Interviewer: A leucine sits just ahead of a proline in a loop at the binding site of our target, a bacterial Rieske domain-containing protein.

The target reads: MTTHTLFALDSIGSGTGRKVEIDGLEILLVRIDDDIYAISDTCSHADVSLSNGFVEADDCAVECPKHGASFDLRTGEALTLPAIRPVPTYEVAVIDGDVVLTLAPLEEDA

The starting minibinder reads: SPEAKEFLRELKRAMRRMPSSKREELRELFERMRDAKKAGDIARVYEIMMELVELLASEGFSREEIVEYLLEILEGV

In silico complex, binder last:
């Protein structure tokens, strides 16, 4: 398990997202109020970047740039078709005002 | 459109509140419908579409809304 201190929570606006690249993974961080969520930046339906889409703060979701493909920020589950597979989520927390991402070993290391 | 946005908002709410087994069934049915379309099996697409319509209708959507949505999605895939 590795931890990465990314940026201060106050550096990102509520209702917005920021893409980071860590160990070859592209990860979208989304802030809603004082909460932070981390999901894979790659839409499972279309292999497009979710950071190019829209944060749906009222729904705790992010909409892929393709119309109608939304993902739950808490679980990564596909909420609308044509997406049917979830996107990976990552452990993230706010520690001393900083967004801290925790990455576990992935199956690719096996 | 405002109507399409409202339908998708309600769909997201329904997806979250339904049991996980029902969500999995919906996703499996859609995957099979997409595969049947790719195989040119029109009769099978119709059969699966009706199952999806019934599954989503139990969440309060009109059958016409559901069919419109599914046809639009299939056109895009």
């Amino acid at each position: 398990m590795t931890t990465h201190t990314l940026f201060a929570l106050d550096s990102i606006g509520s209702g917005t997202g920021r893409k980071v690249e860590i160990d070859g993974l592209e990860i979208l961080l989304v802030r809603i109020d004082d909460d932070i969520y981390a999901i894979s930046d790659t839409c499972s339906h279309a292999d497009v970047s979710l950071s190019n889409g829209f944060v749906e703060a009222d729904d705790c979701a992010v909409e892929c740039p393709k119309h109608g493909a939304s993902f739950d920020l808490r679980t990564g589950e596909a909420l609308t078709l044509p997406a049917i597979r979830p996107v990976p989520t990552y452990e993230v927390a706010v520690i001393d005002g900083d967004v801290v991402l925790t990455l576990a070993p992935l199956e690719e290391d096996a | 459109s405002p109507e399409a946005k409202e339908f998708l908002r309600e769909l997201k709410r329904a997806m979250r509140r339904m049991p996980s087994s029902k969500r999995e069934e919906l996703r499996e049915l859609f995957e099979r419908m997409r595969d049947a379309k790719k195989a040119g099996d029109i009769a099978r697409v119709y059969e699966i579409m009706m199952e999806l319509v019934e599954l989503l209708a139990s969440e309060g959507f009109s059958r016409e809304e559901i069919v419109e949505y599914l046809l639009e999605i299939l056109e895009g895939v």

How do they meet?

Designer: The binder's second and fourth helices gather around that leucine, the target's Leu81, and its neighbor Pro82. The first helix faces the target's Leu79, Thr80 and an acidic patch around Asp59. All structures and binding outcomes here come from computation, not measurement.

Interviewer: What do L11F and P19S do to the binder?

Designer: Together they are expected to enhance affinity, and both carry forward. In the first helix, Leu11 touches the target's Thr80, while the larger Phe11 also reaches Leu79. Loop position 19 has no lasting contact either way, and the binder's Leu8 and Leu26 lose theirs. Neither edit can be credited alone.

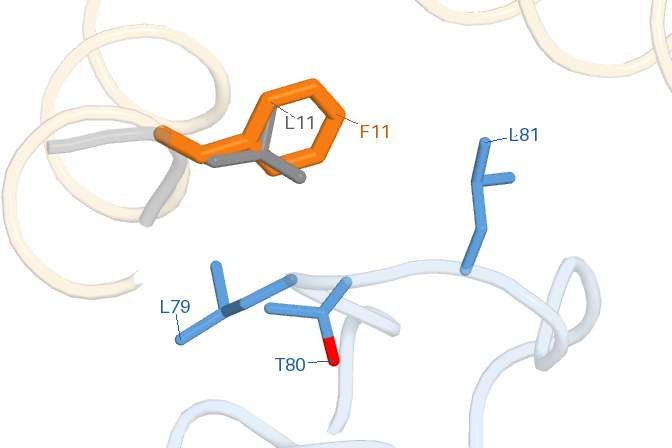
L11F beside the target's Leu79, Thr80 and Leu81, with the old side chain gray, the new one orange and target residues blue. Only one of the repeated predictions is pictured each time, with dashes for its possible hydrogen bonds; the text counts only contacts that most of the models share.

Interviewer: And R16I, in the same helix?

Designer: This mutant is expected to be a stronger binder and becomes the running best. Arg16 gives up a salt bridge to the target's Asp72 and hydrogen bonds to the backbone of Asp59 and Cys60. Ile16 rests against Asp59, Ser70, Leu79 and Thr80. The binder's Phe11 loses contact, and its Lys12 trades the target's Asp59 for Glu63 and the Gly68 backbone, so the gain may reflect a reseated helix.

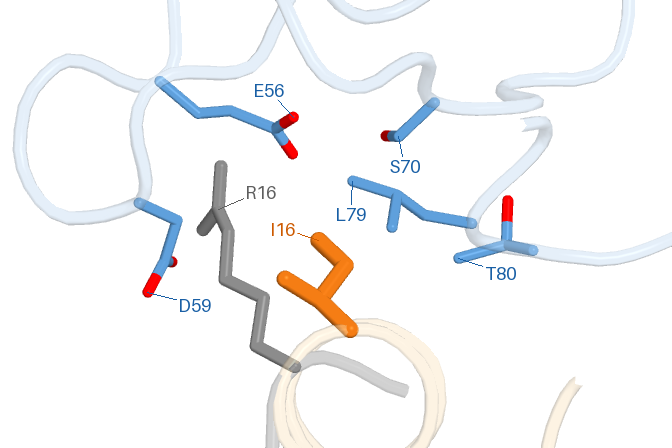
R16I near the target's Glu56, Asp59, Ser70, Leu79 and Thr80, with the old binder laid onto the new pose.

Interviewer: What about R27T with I73V?

Designer: They are expected to reduce affinity sharply, leaving no reliable model of the complex. In the second helix, Arg27 forms a salt bridge with the target's Glu77 and a hydrogen bond to the Ala78 backbone. In the fourth, Ile73 lies against Leu81 and Pro82. Both replacements are shorter, so either could fall short of its partners.

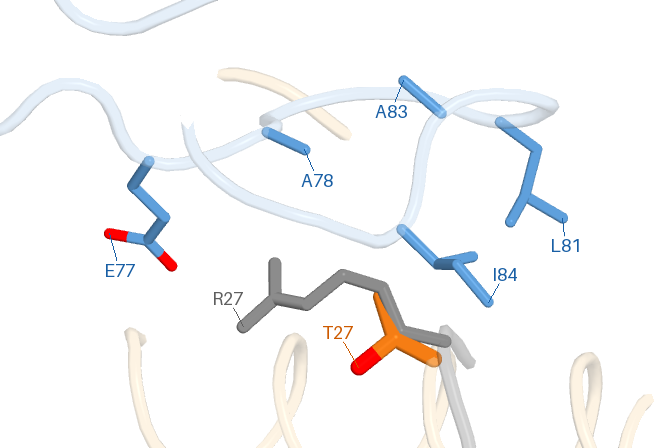
R27T with the target's Glu77, Ala78, Leu81, Ala83 and Ile84.

Interviewer: Suppose we combine K12R and R23E.

Designer: That is expected to be a far weaker binder, with no dependable pose. Lys12 engages the target's Glu63 and Gly68, where arginine's broader tip may fit poorly. Arg23, in the second helix, pairs with the target's Glu77, which glutamate would probably repel. The effects can't be separated.

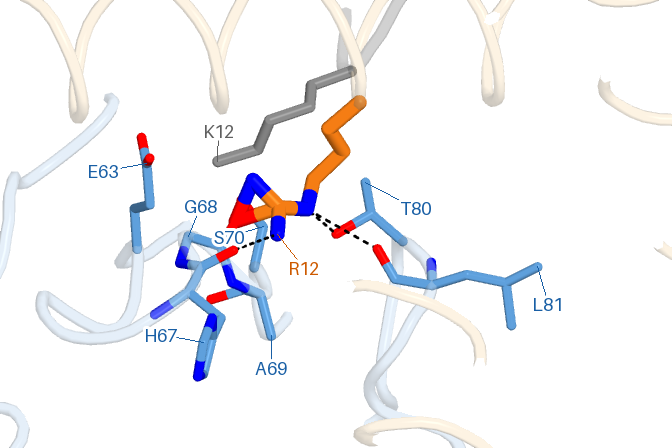
K12R among target residues including Glu63, Gly68, Ser70 and Thr80.

Interviewer: How does I16T fare alongside R23G?

Designer: The pair is expected to reduce affinity greatly, and the binder's placement becomes uncertain. Threonine offers less nonpolar surface than Ile16 to the target's Leu79 and Thr80. Glycine removes Arg23's salt bridge to the target's Glu77 and may also loosen the helix.

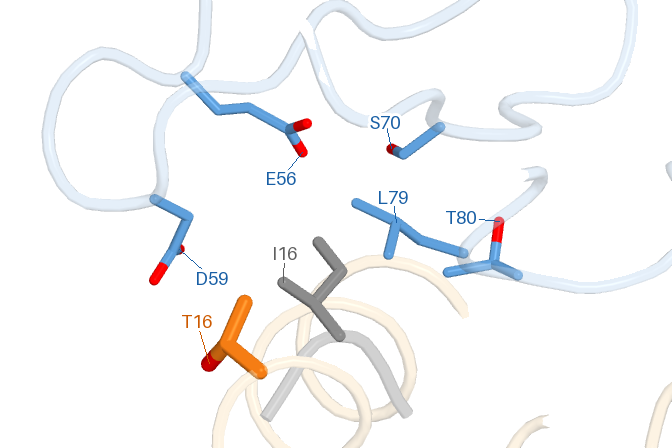
I16T laid onto the earlier design's pose, near the target's Asp59, Ser70, Leu79 and Thr80.

Interviewer: What happens with R17L and E31A?

Designer: This mutant is expected to be a weaker binder, so the running best stands. In the first helix, Leu17 cannot keep Arg17's salt bridge to the target's Asp59, though the binder's Arg13 picks one up. In the second, Ala31 only grazes the target's Ile84, which Glu31 leans against. Either loss could matter.

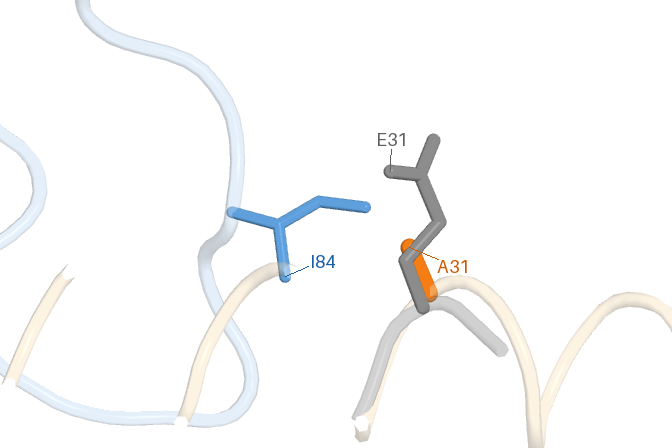
E31A beside the target's Ile84.

Interviewer: And M15Q with V77Q?

Designer: These are expected to enhance affinity, and both join the running best. In the first helix, Gln15 keeps methionine's contact with the target's Thr80, and its amide adds a hydrogen bond to the Leu81 backbone. At the binder's tail, Gln77 brushes the target's His45, as valine does, and also Pro82. The new bond is a plausible cause, but it isn't isolated.

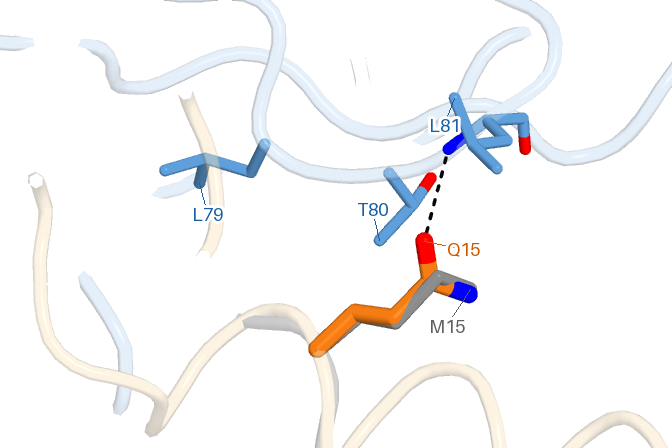
M15Q with the target's Leu79, Thr80 and Leu81.

Interviewer: What if R13V and Q15K go in together?

Designer: We get what is expected to be a much weaker binder, without a trustworthy pose. Valine cannot replace Arg13's salt bridge to the target's Asp59. Lysine swaps Gln15's neutral amide for a charge, which may be awkward to bury beside the target's Thr80 and Leu81.

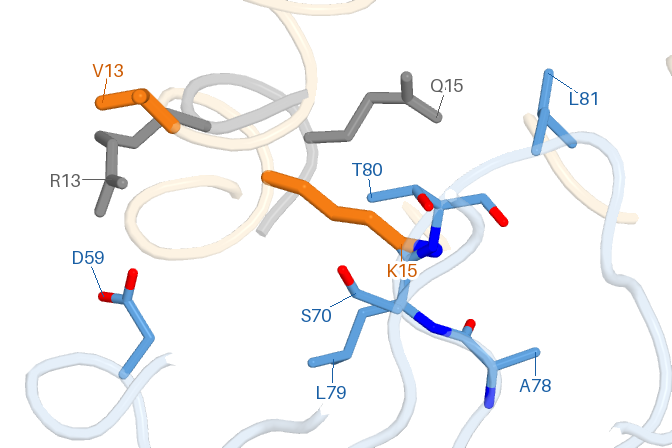
Q15K and R13V laid onto the earlier design's pose, near target residues including Asp59, Thr80 and Leu81.

Interviewer: How about K12M plus R17K?

Designer: They are expected to reduce affinity steeply, and no clear pose emerges. In the running best, Lys12 forms salt bridges with the target's Glu56 and Glu63 and hydrogen bonds with Gly68 and Ser70. Uncharged methionine can't reproduce that network. Lys17 keeps a charge for the target's Asp59, so I suspect position 12, without proof.

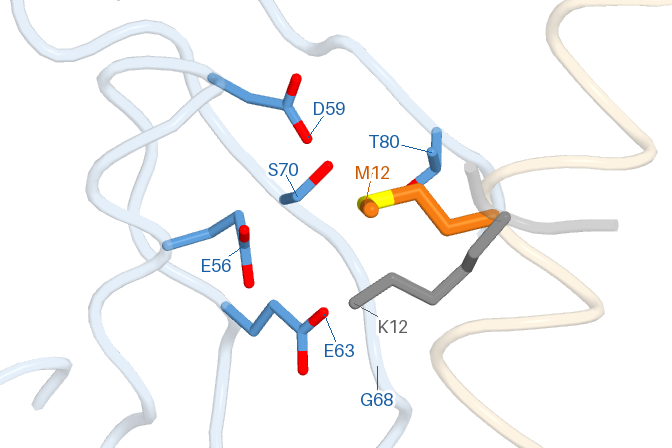
K12M among the target's Glu56, Asp59, Glu63, Gly68, Ser70 and Thr80.

Interviewer: What does I16R do by itself?

Designer: It is expected to make a far weaker binder, with no convincing placement. It removes Ile16's snug contact with the target's Asp59, Leu79 and Thr80. Arginine ought to suit the nearby acids, so the contacts don't explain a drop this large.

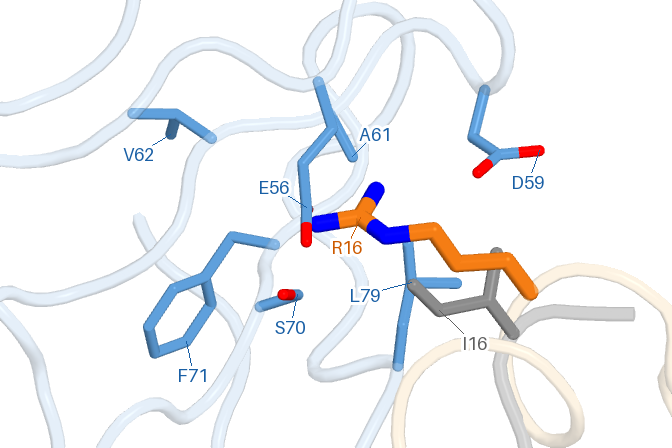
I16R laid onto the earlier design's pose, near target residues including Glu56, Asp59, Ser70 and Leu79.

Interviewer: And I16R accompanied by M18A?

Designer: That combination is expected to enhance affinity, and both edits carry forward. Arg16 now forms salt bridges with the target's Glu56 and Asp59 while touching Leu79, and the binder's Lys12 lets go of Glu56, Gly68 and Ser70. M18A is the only difference from the previous mutant, yet this loop position has no lasting target contact. Perhaps alanine lets the helix settle differently, making arginine's value dependent on its surroundings.

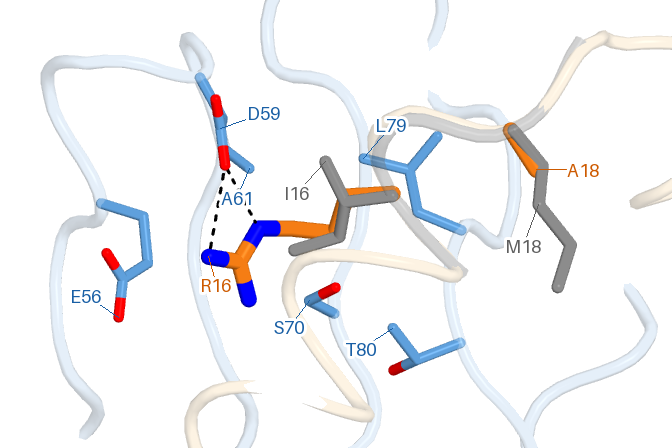
I16R and M18A, shown with target residues including Glu56, Asp59 and Leu79.

Interviewer: What of G76A, in the fourth helix?

Designer: It is expected to leave affinity about the same and isn't kept. Alanine's methyl firms up a faint contact with the target's His67, but the binder's Gln77 loses a hydrogen bond it now makes to the target's His45. These may cancel.

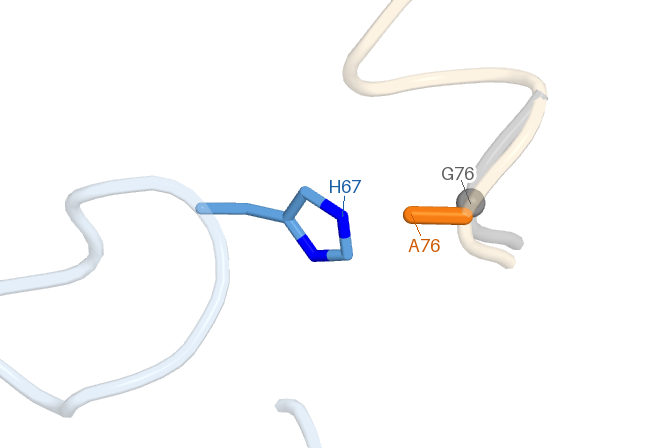
G76A beside the target's His67.

Interviewer: And E51A with E65R?

Designer: The mutant is expected to be a comparable binder, so the running best stays. These positions, in the third and fourth helices, have no lasting target contact before or after, which may be why the added net positive charge achieves little.

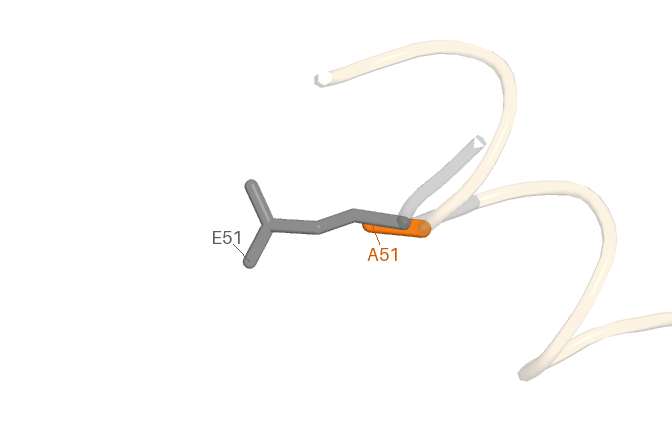
E51A, with no target residue close enough to be drawn.

Interviewer: What does F11L do?

Designer: Restoring leucine is expected to enhance affinity, and it carries forward. Neither side chain holds a target contact at this stage, so the interface offers no explanation. Leucine may simply fit the binder's own fold better now.

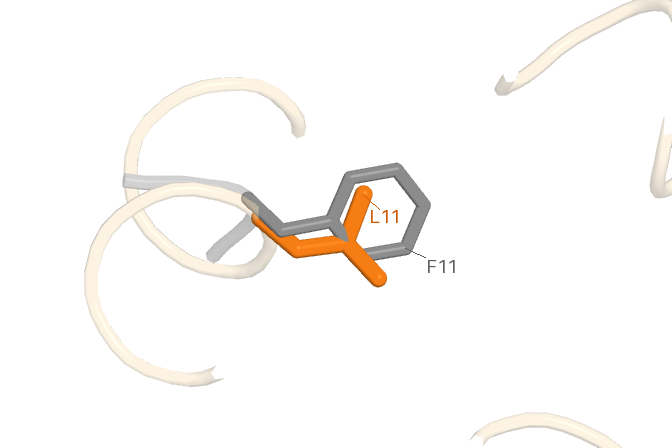
F11L, with no target residue close enough to be drawn.

Interviewer: How does R27G turn out?

Designer: It is expected to give a weaker binder and is set aside. Arg27's bonds to the target's Glu77 and Ala78 vanish, and glycine only skims Leu81 and Ile84. The binder's Lys12 also shifts some contact from the target's Glu63 to Thr80. This lone edit suggests that arginine's reach and charge matter here, though glycine may destabilize the helix too.

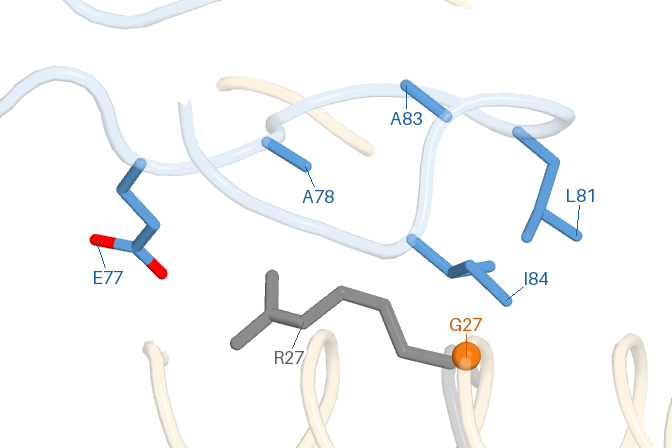
R27G with the target's Glu77, Ala78, Leu81, Ala83 and Ile84.

Interviewer: What about R16H and Q77F?

Designer: They are expected to reduce affinity severely, leaving the pose unresolved. Histidine is shorter than Arg16 and mostly neutral, probably a poor partner for the target's Glu56 and Asp59. Phenylalanine's side chain cannot make Gln77's hydrogen bond to the target's His45. Either could be responsible.

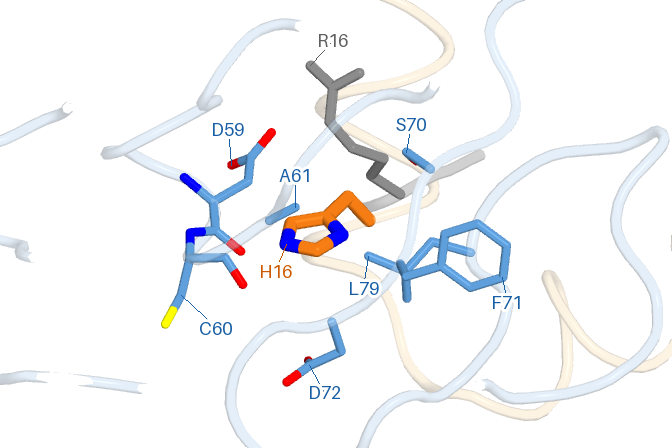
R16H laid onto the earlier design's pose, near target residues including Asp59, Ser70, Asp72 and Leu79.

Interviewer: And R23G together with R27F?

Designer: This is expected to be a much weaker binder, with no settled arrangement. Both arginines pair with the target's Glu77, and neither replacement is charged. Phenylalanine could in principle cover the target's Ile84, but nothing suggests it compensates.

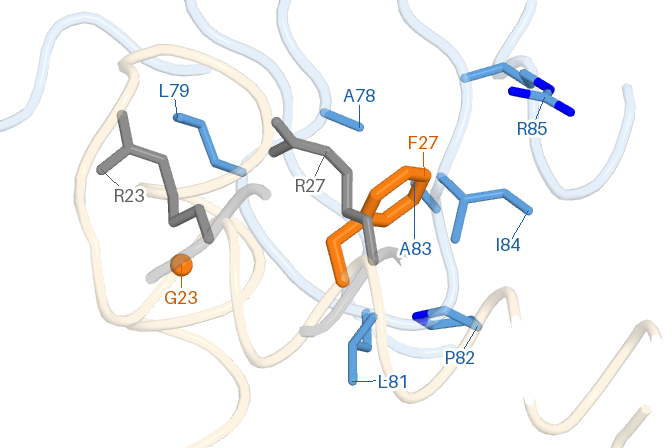
R27F and R23G laid onto the earlier design's pose, near target residues including Ala78, Leu79, Leu81 and Ile84.

Interviewer: What comes of F30D with Q77E?

Designer: They are expected to reduce affinity drastically, and no credible pose remains. Phe30, in the second helix, covers the target's Leu81 and Pro82, where aspartate would put a charge against nonpolar surface. Glutamate also alters the binder's hydrogen-bonding partner for the target's His45. F30D looks the harsher edit, though it isn't tested alone.

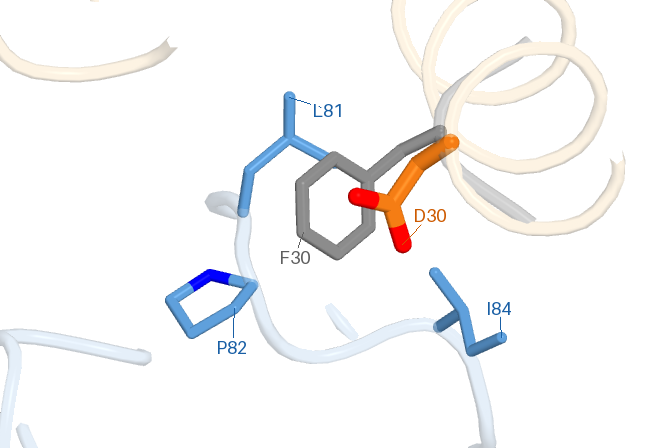
F30D laid onto the earlier design's pose, with the target's Leu81, Pro82 and Ile84.

Interviewer: Which design comes out best overall?

Designer: The running best after F11L, which is expected to be a far stronger binder than the start and has a confidently modelled interface. With positions 11 and 16 restored, its net edits are M15Q, M18A, P19S and V77Q.

It reads: SPEAKEFLRELKRAQRRASSSKREELRELFERMRDAKKAGDIARVYEIMMELVELLASEGFSREEIVEYLLEILEGQ

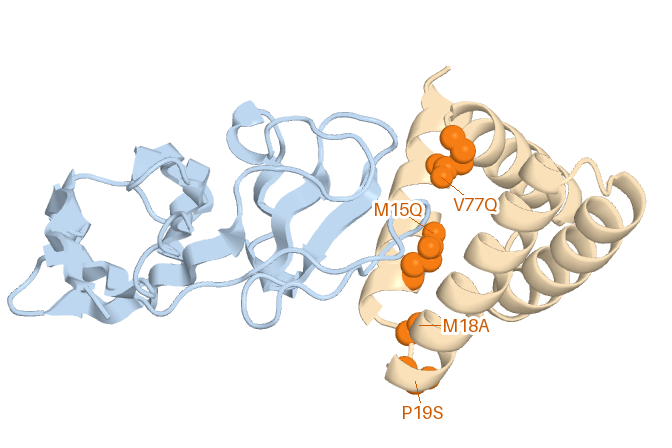
The final complex, with the target pale blue, the binder pale orange and side chains that differ from the start as orange spheres.

Interviewer: So what does this target want from a binder?

Designer: The predictions favor long, positive side chains facing its acids: the binder's Lys12 for Glu63, Arg16 and Arg17 for the Glu56 and Asp59 patch, and Arg23 and Arg27 for Glu77. Position 16 depends on context, with isoleucine favored alongside Met18 and arginine alongside Ala18.

They also favor nonpolar cover from the binder's Phe30 and Ile73 over the target's Leu81 and Pro82, with Gln15 and Tyr69 hydrogen bonding to the Leu81 backbone. At the edges, the binder's Glu31 meets the target's Ile84 and Arg85, and its Gln77 meets His45.

They disfavor shortening Arg27. Judging from paired edits, they also argue against removing or reversing the other positive charges at the interface, or placing a charge against the target's Leu81 and Pro82.